Nanobody mutations at one site on an anti-sigma factor antagonist

The target is an anti-sigma factor antagonist from an unclassified Amycolatopsis; the sequence shown may be one domain of it.

Target sequence: MESTDPPDASLRLSREQLGTTWVVHATGEVDVSTAPQLRHEALPDGPVPALLVLEFTGVTFLDSAGLTVLVQLNEWCREHEAAFKVVTRSRAVLRTLQITALDRILTIVATLDDALPTGRQA

Starting nanobody, with residues counted straight along the chain: QVQLVESGGGLVQAEGSLRLSCLVSGDTSNTLFMGWYRQAPGKQREFVARITLFGFKTYADSVRGRFTISKDNSKKTLYLQMGSLQPEDTAVYYCRLDNFQAYWGQGTQVTVSS

The two are predicted to dock like this:
């Protein structure tokens, strides 16, 4: 799935379905002005996926509003028996997750390949 | 521009209790955590307790089990309940708010007599 976000948008989002896995790619900044769009794009309109992945490799900034959306999505997935994973290698993002102790409850992996199920067509 | 005002300090006998309050005003929308630090005369300011945006609490080893941090969002107030106080707890206690930069209150004196 490709996005047609305007040039210079502070957050660009696209969604991709890989079998029962729903991947939301994000590039830019997740803050009070953009967090509602992330939440909206990440929540599925149809069937609940087995796995929701936030591909945050392109995320350069994540403030408290963005952190709150991560918590909300994690809880939604838990309530609907879906797995939830965040992909990032950003030192800034990882430090913010550690400082707020979200690294204790979120599943964070380094690459999209690490997030995806092995042999998922069983 | 965040302002923090501590209160509740005072003189107390060893084994006594105090509750410190920190009233928060201004823009708190990006707060990552709030906490308490203390500074005894001639010493560096040291960490006491922290509560994150999501409610996780962390304590310095020297106060674990004796102090409890909490917050009341409706009153915009951070608390530190201090029990089993000892003379070594004597210090100026500072409230801190962190929103990617640190804000500090002016401090409140706690004096524990033996």
């Amino acid at each position: 799935m490709e996005s047609t976000d305007p040039p210079d948008a502070s957050l660009r989002l696209s969604r991709e379905q890989l079998g029962t896995t729903w991947v939301v790619h994000a590039t830019g900044e997740v803050d009070v002005s953009t967090a509602p769009q992330l939440r909206h794009e990440a929540l599925p309109d149809g069937p609940v996926p087995a796995l929701l992945v936030l591909e945050f490799t392109g995320v350069t900034f994540l403030d408290s509003a963005g952190l709150t959306v991560l918590v909300q999505l994690n809880e939604w997935c838990r309530e609907h028996e879906a797995a939830f994973k965040v992909v990032t290698r950003s030192r800034a993002v990882l430090r913010t997750l550690q400082i707020t102790a979200l690294d204790r409850i979120l599943t964070i992996v380094a690459t999209l390949d690490d997030a995806l199920p092995t042999g998922r067509q069983a | 521009q965040v302002q923090l005002v501590e209160s509740g300090g005072g003189l107390v006998q060893a084994e006594g209790s105090l509750r410190l309050s920190c009233l928060v005003s201004g823009d708190t929308s990006n707060t990552l955590f709030m906490g308490w630090y203390r500074q005894a005369p001639g010493k560096q300011r040291e960490f006491v307790a922290r509560i994150t945006l999501f409610g996780f609490k962390t304590y310095a080893d020297s106060v674990r089990g004796r102090f409890t941090i909490s917050k009341d969002n409706s009153k915009k107030t951070l608390y530190l309940q201090m029990g089993s106080l000892q003379p070594e707890d004597t210090a100026v206690y500072y409230c801190r708010l962190d929103n990617f930069q640190a804000y500090w209150g002016q401090g409140t004196q706690v004096t524990v007599s033996s």

No binding was measured for anything described here: the structures and the effects of every mutation are computed predictions.

1. Does Phe54 to Leu make this binder a better binder?
Result: No, a much worse one, according to the prediction. The starting design is the first template, and it stays in place. Phe54 sits in CDR2, where its ring lies against the target's Leu67, Thr68, Val71, Thr100 and Leu102. With Leu54 the model settles on no reliable placement, so no replacement contacts can be read. A likely reason is that Leu, though hydrophobic, lacks the flat aromatic ring that covers this largely greasy patch.

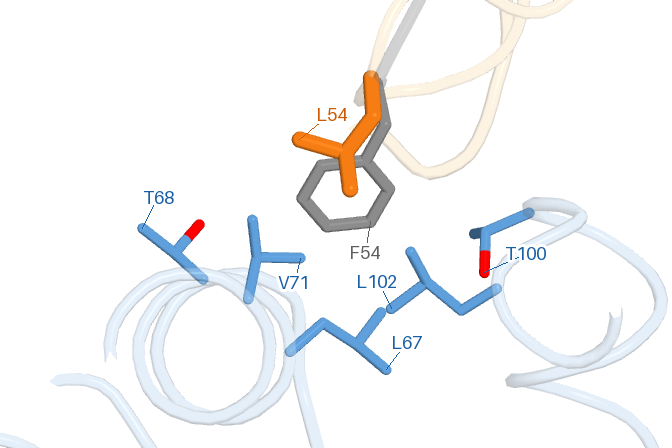
Close-up of Phe54 to Leu, laid onto the template's pose, with the old side chain in gray, the new one in orange and the target's Leu67, Thr68, Val71, Thr100 and Leu102 in blue. In every panel, a dashed line is a polar contact in that particular model; the description keeps to bonds found in a majority of the models.

2. Is binding to the target worse or better with Leu32 to His and Phe56 to Gln together?
Result: Worse, the model predicts, so the template is unchanged. Leu32, in CDR1, rests on the target's Thr100. Phe56, in CDR2, covers the target's Ala101 and Ile105. Neither new side chain is placed with confidence. Both mutations swap a hydrophobic group for a polar one, which probably suits these contacts poorly, but the pair was made together and the loss cannot be assigned to either one.

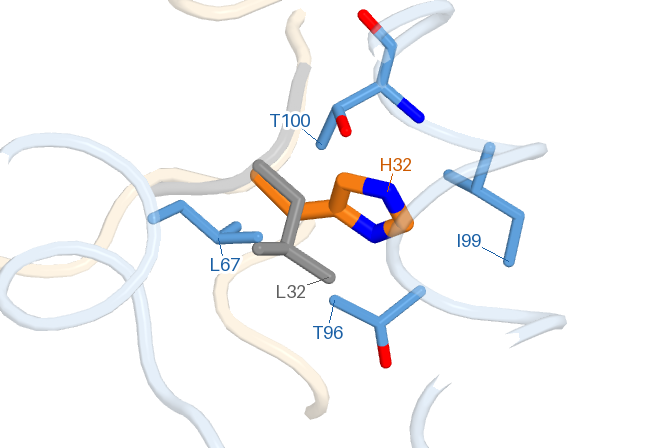
Close-up of Leu32 to His, laid onto the template's pose, with the target's Leu67, Thr96, Ile99 and Thr100.

3. Consider Thr52 to Arg with Thr58 to Gln. Does the pair raise, lower, or preserve binding to the target?
Result: It lowers predicted binding by a large margin, and the template stays. Both residues are in CDR2. Thr52 hydrogen-bonds to the backbone of the target's Thr100 and also packs against that residue, while Thr58 makes only marginal contact with the target's Arg104. The variant's pose is too uncertain to show what Arg52 or Gln58 does. Arg52 would bring bulk and a positive charge to a site that already holds Arg104, a plausible problem, though the variant does not separate the two mutations.

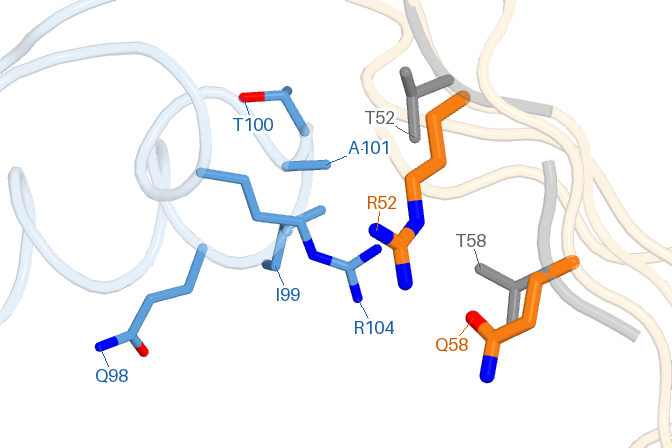
Close-up of Thr52 to Arg and Thr58 to Gln, with the target's Gln98, Ile99, Thr100, Ala101 and Arg104.

4. What verdict would you give Phe56 to Met for binding the target?
Result: Unfavourable; predicted binding goes down sharply. The template keeps Phe56, the CDR2 residue that covers the target's Ala101 and Ile105. Met56 has no dependable position in the model, so its contacts are unknown. Met is hydrophobic too, which suggests that greasiness alone is not enough here and that the aromatic ring itself matters.

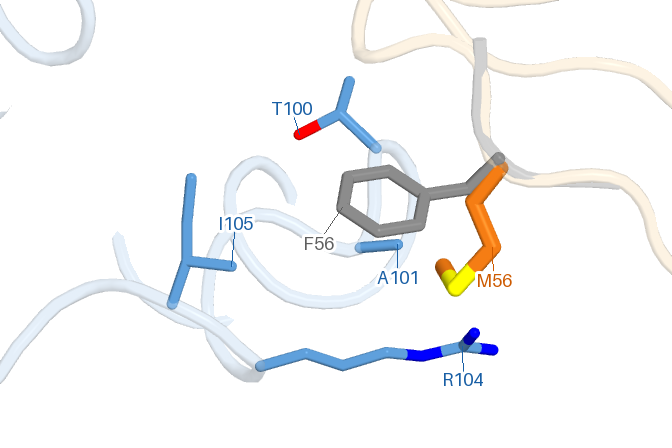
Close-up of Phe56 to Met, laid onto the template's pose, with the target's Thr100, Ala101, Arg104 and Ile105.

5. Do Gly55 to Asn and Thr58 to Asp together make this binder a better binder?
Result: Yes, they do, by prediction, and both mutations are carried into the new template. In CDR2, Thr58 had little contact with the target's Arg104; Asp58 now forms a salt bridge with it. Position 55 has no lasting contact with the target before or after. Elsewhere, the binder's Arg50 gains a hydrogen bond to the backbone of the target's Ile99. The pairing of opposite charges at position 58 is the most visible candidate for the gain, but Asn55 arrived with it and its share is unknown.

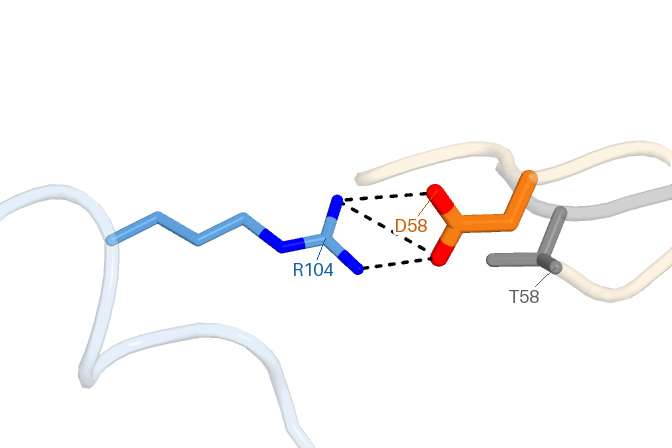
Close-up of Thr58 to Asp, with the target's Arg104.

6. Is binding to the target worse or better with Phe33 to Tyr and Asp58 to Tyr together?
Result: Much worse, in the model's estimate, so the template keeps Phe33 and Asp58. Phe33, in CDR1, lies against the target's Ile99, and Asp58 holds the salt bridge to the target's Arg104. Neither Tyr is placed reliably. Tyr58 carries no negative charge, so the salt bridge cannot form, which may explain part of the loss. What Tyr33 contributes cannot be told from this pair.

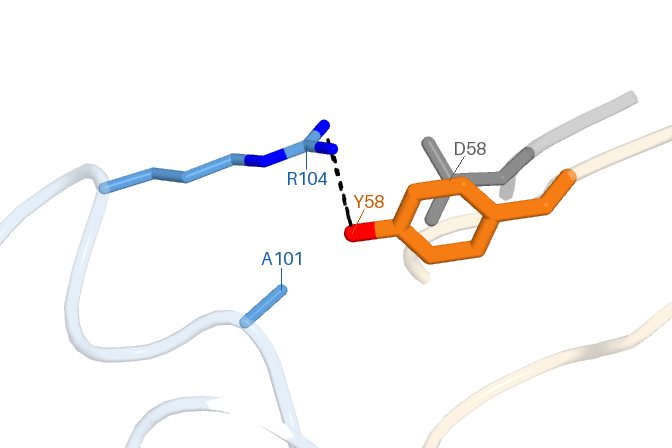
Close-up of Asp58 to Tyr, with the target's Ala101 and Arg104.

7. Consider Phe54 to Ala with Asp58 to Phe. Does the pair raise, lower, or preserve binding to the target?
Result: It lowers predicted binding greatly, and the template is unchanged. Phe54 covers the target's Leu67, Thr68, Val71, Thr100 and Leu102, while Asp58 pairs with the target's Arg104. The model finds no trustworthy position for either replacement. Ala54 is too small to cover what Phe54 covers, and Phe58 has no charge to offer Arg104. Either change could hurt, and the variant does not say which hurts more.

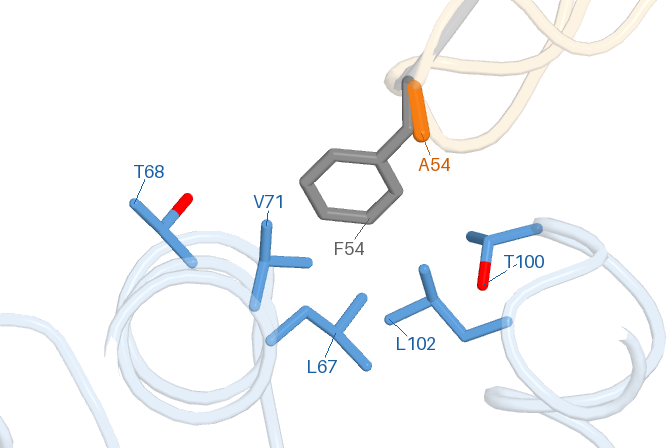
Close-up of Phe54 to Ala, laid onto the template's pose, with the target's Leu67, Thr68, Val71, Thr100 and Leu102.

8. What verdict would you give Phe54 to Val with Phe100 to Val for binding the target?
Result: Unfavourable; predicted binding drops a long way, and the template stays. Two aromatic residues are lost at once: Phe54 in CDR2, with its broad hydrophobic contact, and Phe100 in CDR3, which lies against the target's Phe61, Asp63 and Thr96. Neither Val has a position worth interpreting. Val is hydrophobic but much smaller than Phe, so both contact areas probably shrink. The two effects remain mixed.

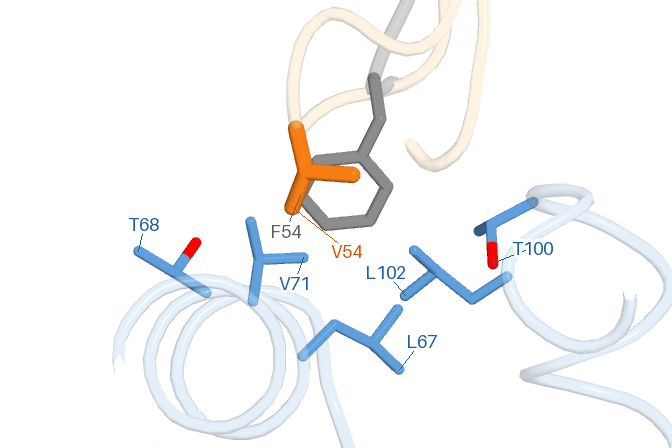
Close-up of Phe54 to Val, with the target's Leu67, Thr68, Val71, Thr100 and Leu102.

9. Do Phe33 to Tyr and Leu53 to Asp together make this binder a better binder?
Result: No, a much worse one, as predicted, and the template keeps both original residues. Phe33 lies against the target's Ile99, and Leu53, in CDR2, packs on the target's Ser64. In the variant the binder takes up a different pose: Tyr33 has only slight contact with the target's Asp103, while Asp53 forms a salt bridge with the target's Arg91. A new salt bridge evidently need not repay the loss of the original arrangement. Which mutation moves the binder is not resolved.

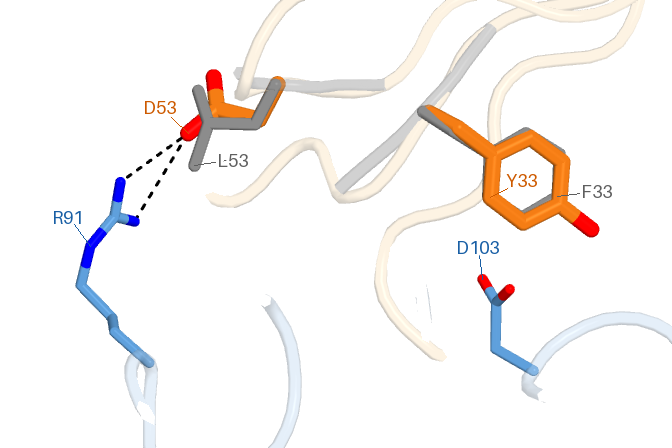
Close-up of Leu53 to Asp and Phe33 to Tyr, with the old binder laid onto the new pose and the target's Arg91 and Asp103.

10. Is binding to the target worse or better with Thr52 to Ser?
Result: Much worse, by prediction; the template keeps Thr52. This CDR2 residue hydrogen-bonds to the backbone of the target's Thr100 and packs against the same residue. Ser52 is not placed with confidence. Ser keeps the hydroxyl but lacks the methyl group of Thr, so the small hydrophobic part of the side chain probably matters as well as the polar part.

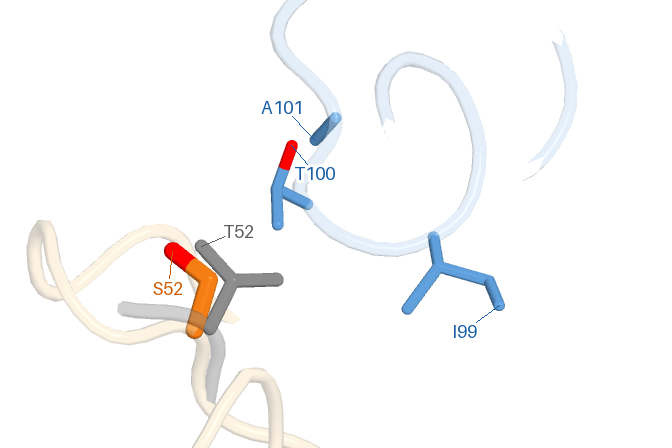
Close-up of Thr52 to Ser, laid onto the template's pose, with the target's Ile99, Thr100 and Ala101.

11. Consider Leu53 to Met. Does it raise, lower, or preserve binding to the target?
Result: It raises predicted binding, and Met53 joins the template. Leu53 packs on the target's Ser64 alone; Met53 packs on both Ser64 and Thr100. The hydrogen bond from the binder's Arg50 to the backbone of the target's Ile99 disappears at the same time. The longer, flexible side chain of Met may reach more of the surface while staying hydrophobic, and that could outweigh the lost bond.

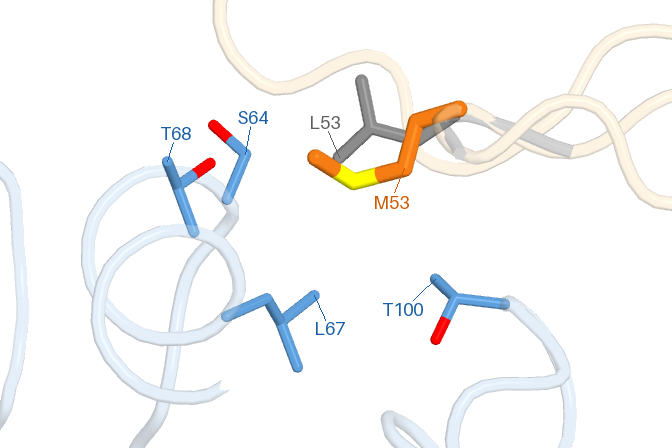
Close-up of Leu53 to Met, with the target's Ser64, Leu67, Thr68 and Thr100.

12. What verdict would you give Phe54 to Tyr for binding the target?
Result: Unfavourable; predicted binding goes down steeply, and Phe54 stays in the template. In the current template Phe54 touches the target's Leu67, Val71, Thr100 and Leu102. Tyr54 has no settled position, so its own contacts cannot be described. Tyr keeps the aromatic ring and adds a hydroxyl, which suggests that this mostly hydrophobic patch has little tolerance for the extra polar group.

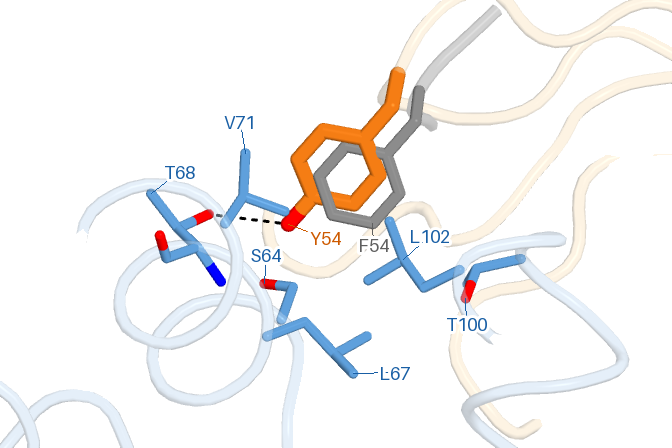
Close-up of Phe54 to Tyr, with the target's Ser64, Leu67, Thr68, Val71, Thr100 and Leu102.

13. Does Thr52 to Ala make this binder a better binder?
Result: No, a much worse one, the model predicts, so Thr52 remains in the template. Ala52 still packs on the target's Thr100 but loses the hydrogen bond to that residue's backbone. Phe54 also gives up its contact with Thr100. Two contacts appear: Arg50 bonds to the backbone of the target's Ile99, and Met53 reaches the target's Leu67. They do not make up the difference. Ala has no hydroxyl, so the missing hydrogen bond is the likeliest cause.

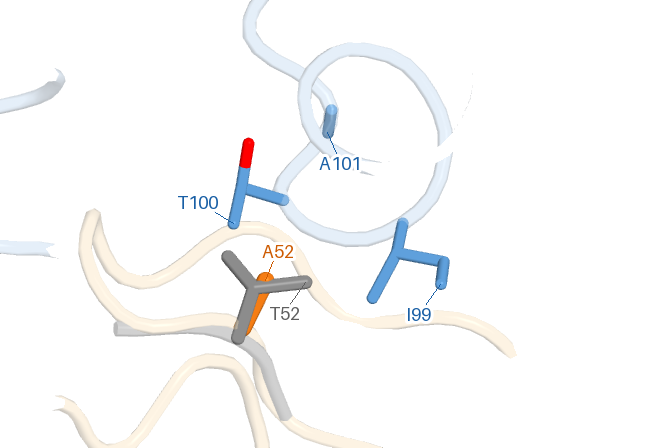
Close-up of Thr52 to Ala, with the target's Ile99, Thr100 and Ala101.

14. Is binding to the target worse or better with Phe100 to Asp?
Result: Worse, by prediction, and the template keeps Phe100. In CDR3, Phe100 packs on the target's Phe61, Asp63 and Thr96. Asp100 holds no lasting contact with the target. The mutation removes a large hydrophobic ring and puts a negative charge in the neighbourhood of the target's own Asp63, a poor match that may account for the loss.

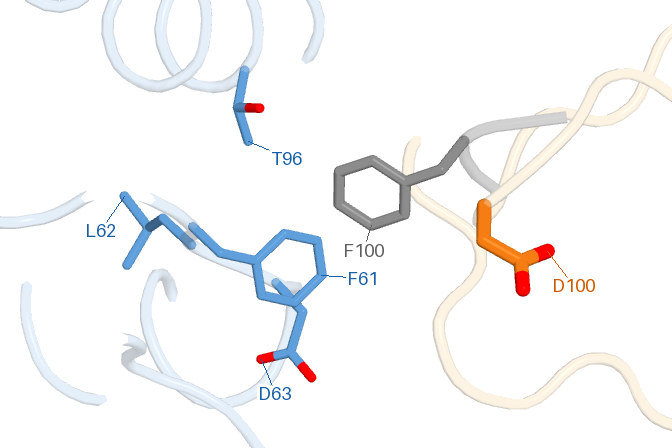
Close-up of Phe100 to Asp, with the target's Phe61, Leu62, Asp63 and Thr96.

15. Consider Phe54 to Ile. Does it raise, lower, or preserve binding to the target?
Result: It lowers predicted binding by a wide margin; the template is unchanged. This time the replacement can be seen. Ile54 touches the target's Ala101 and Leu102, but the contacts with Leu67, Val71 and Thr100 are gone. Arg50 gains a hydrogen bond to the backbone of the target's Ile99, and Met53 gains contact with Leu67, without rescuing the variant. Ile is hydrophobic but has no ring, and it seems unable to cover the same surface.

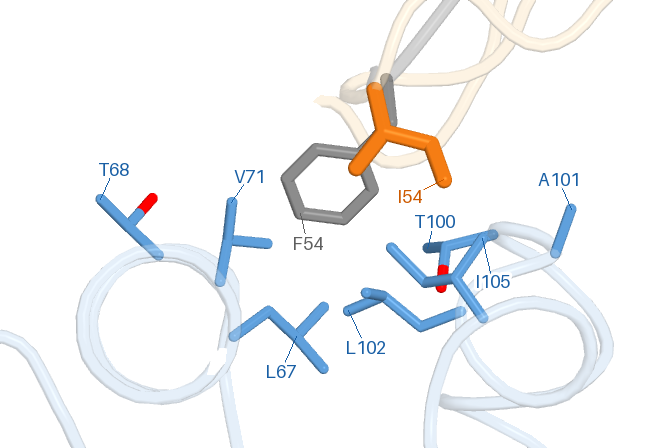
Close-up of Phe54 to Ile, with the target's Leu67, Thr68, Val71, Thr100, Ala101, Leu102 and Ile105.

16. What verdict would you give Phe56 to Ile with Asn99 to Ser for binding the target?
Result: Unfavourable; predicted binding goes down, and neither mutation is kept. Ile56 still packs on the target's Ala101 but no longer reaches Ile105. Position 99, in CDR3, has no lasting contact with the target as either Asn or Ser. The smaller contact at position 56 offers a plausible reason, though an indirect effect of Ser99 cannot be excluded.

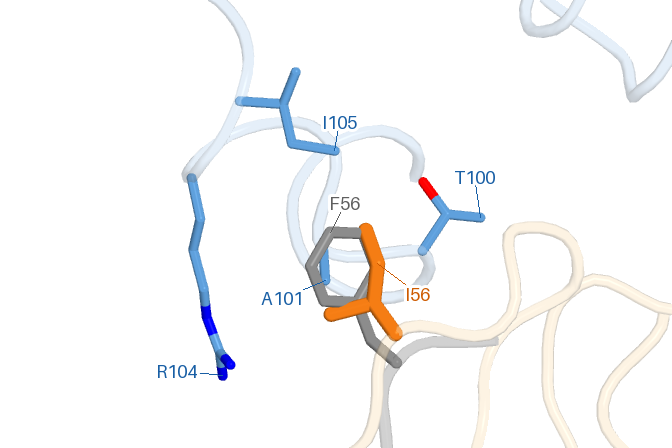
Close-up of Phe56 to Ile, with the target's Thr100, Ala101, Arg104 and Ile105.

17. Does Asn30 to Gln make this binder a better binder?
Result: No, it's no different, as far as the prediction can tell, and the template keeps Asn30. In CDR1, Asn30 hydrogen-bonds to both the side chain and the backbone of the target's Ser64. Gln30 keeps those bonds and adds a hydrogen bond to, and packing against, the target's Asp63. The backbone of the binder's Ser29 also bonds to Ser64. The two side chains share the same amide group, which fits the similar result, but the contacts do not explain why the additions bring no gain.

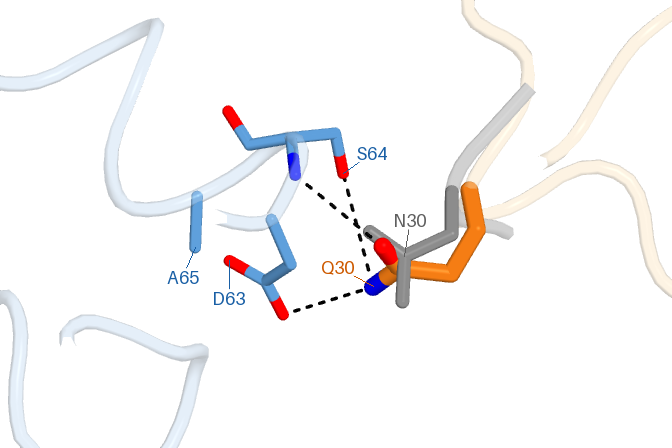
Close-up of Asn30 to Gln, with the target's Asp63, Ser64 and Ala65.

18. Is binding to the target worse or better with Phe56 to Glu?
Result: Much worse, in the prediction, so Phe56 stays in the template. Glu56 keeps some packing on the target's Ala101 but loses Ile105. The target's Arg104 is nearby, yet no salt bridge to it appears. A charged side chain is a poor substitute for a ring against hydrophobic neighbours, which probably explains the drop.

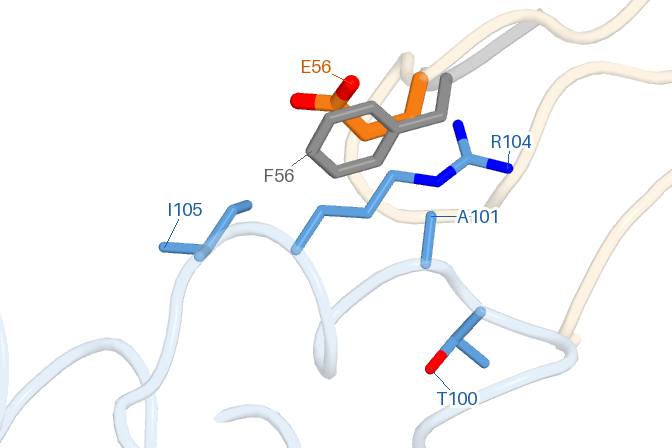
Close-up of Phe56 to Glu, with the target's Thr100, Ala101, Arg104 and Ile105.

19. Consider Phe33 to Ala. Does it raise, lower, or preserve binding to the target?
Result: It raises predicted binding by a large margin, and Ala33 enters the template. Phe33 packs on the target's Ile99; Ala33 scarcely meets it. The variant therefore improves while losing direct contact, and the contacts do not explain why. One cautious inference is that a bulky ring is not needed at this CDR1 position.

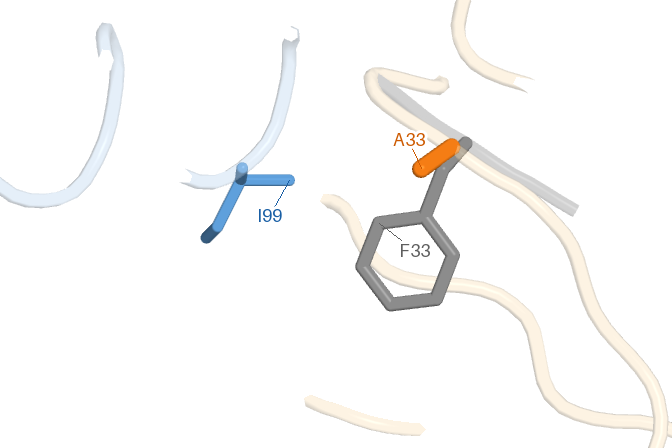
Close-up of Phe33 to Ala, with the target's Ile99.

The last template is the best design overall. It carries Phe33 to Ala, Leu53 to Met, Gly55 to Asn and Thr58 to Asp, and is predicted to bind much better than the starting design.

Final sequence: QVQLVESGGGLVQAEGSLRLSCLVSGDTSNTLAMGWYRQAPGKQREFVARITMFNFKDYADSVRGRFTISKDNSKKTLYLQMGSLQPEDTAVYYCRLDNFQAYWGQGTQVTVSS

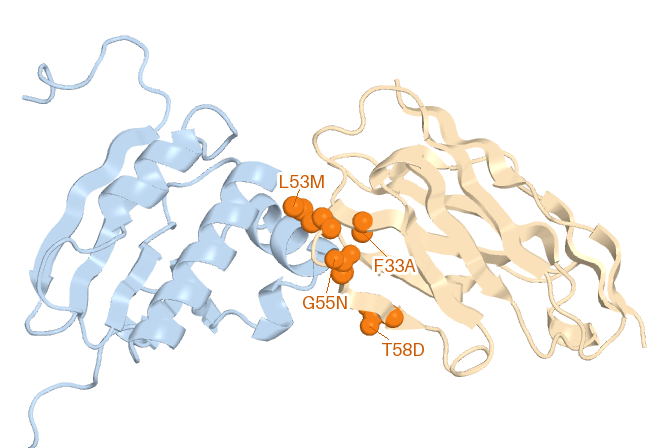
The whole final complex, with the target in pale blue, the binder in pale orange and the side chains that differ from the start shown as orange spheres.

What this target wants from a binder

The predictions favor a CDR2 that does most of the work. Position 54 wants Phe: Leu, Tyr and Ile each fail alone, and Ala and Val fail in pairs. Position 56 also favors Phe over Met and Glu, with Gln and Ile losing in pairs. Position 52 wants Thr, whose hydroxyl and methyl both seem to count, since Ser and Ala each fall far short. Position 53 favors a flexible hydrophobic residue, Met over Leu. Position 58 favors Asp, facing the target's Arg104, although that gain came together with Asn55.

Around this core, position 30 accepts Asn or Gln to bond with the target's Ser64. Position 100 favors Phe over Asp. Position 33 does better with small Ala than with Phe; Tyr was tried only alongside other mutations.

What the predictions advise against is trimming or decorating the ring at 54, putting charge at 56, and giving up the hydrogen bond at 52. More contacts do not guarantee a better prediction, and fewer do not rule one out.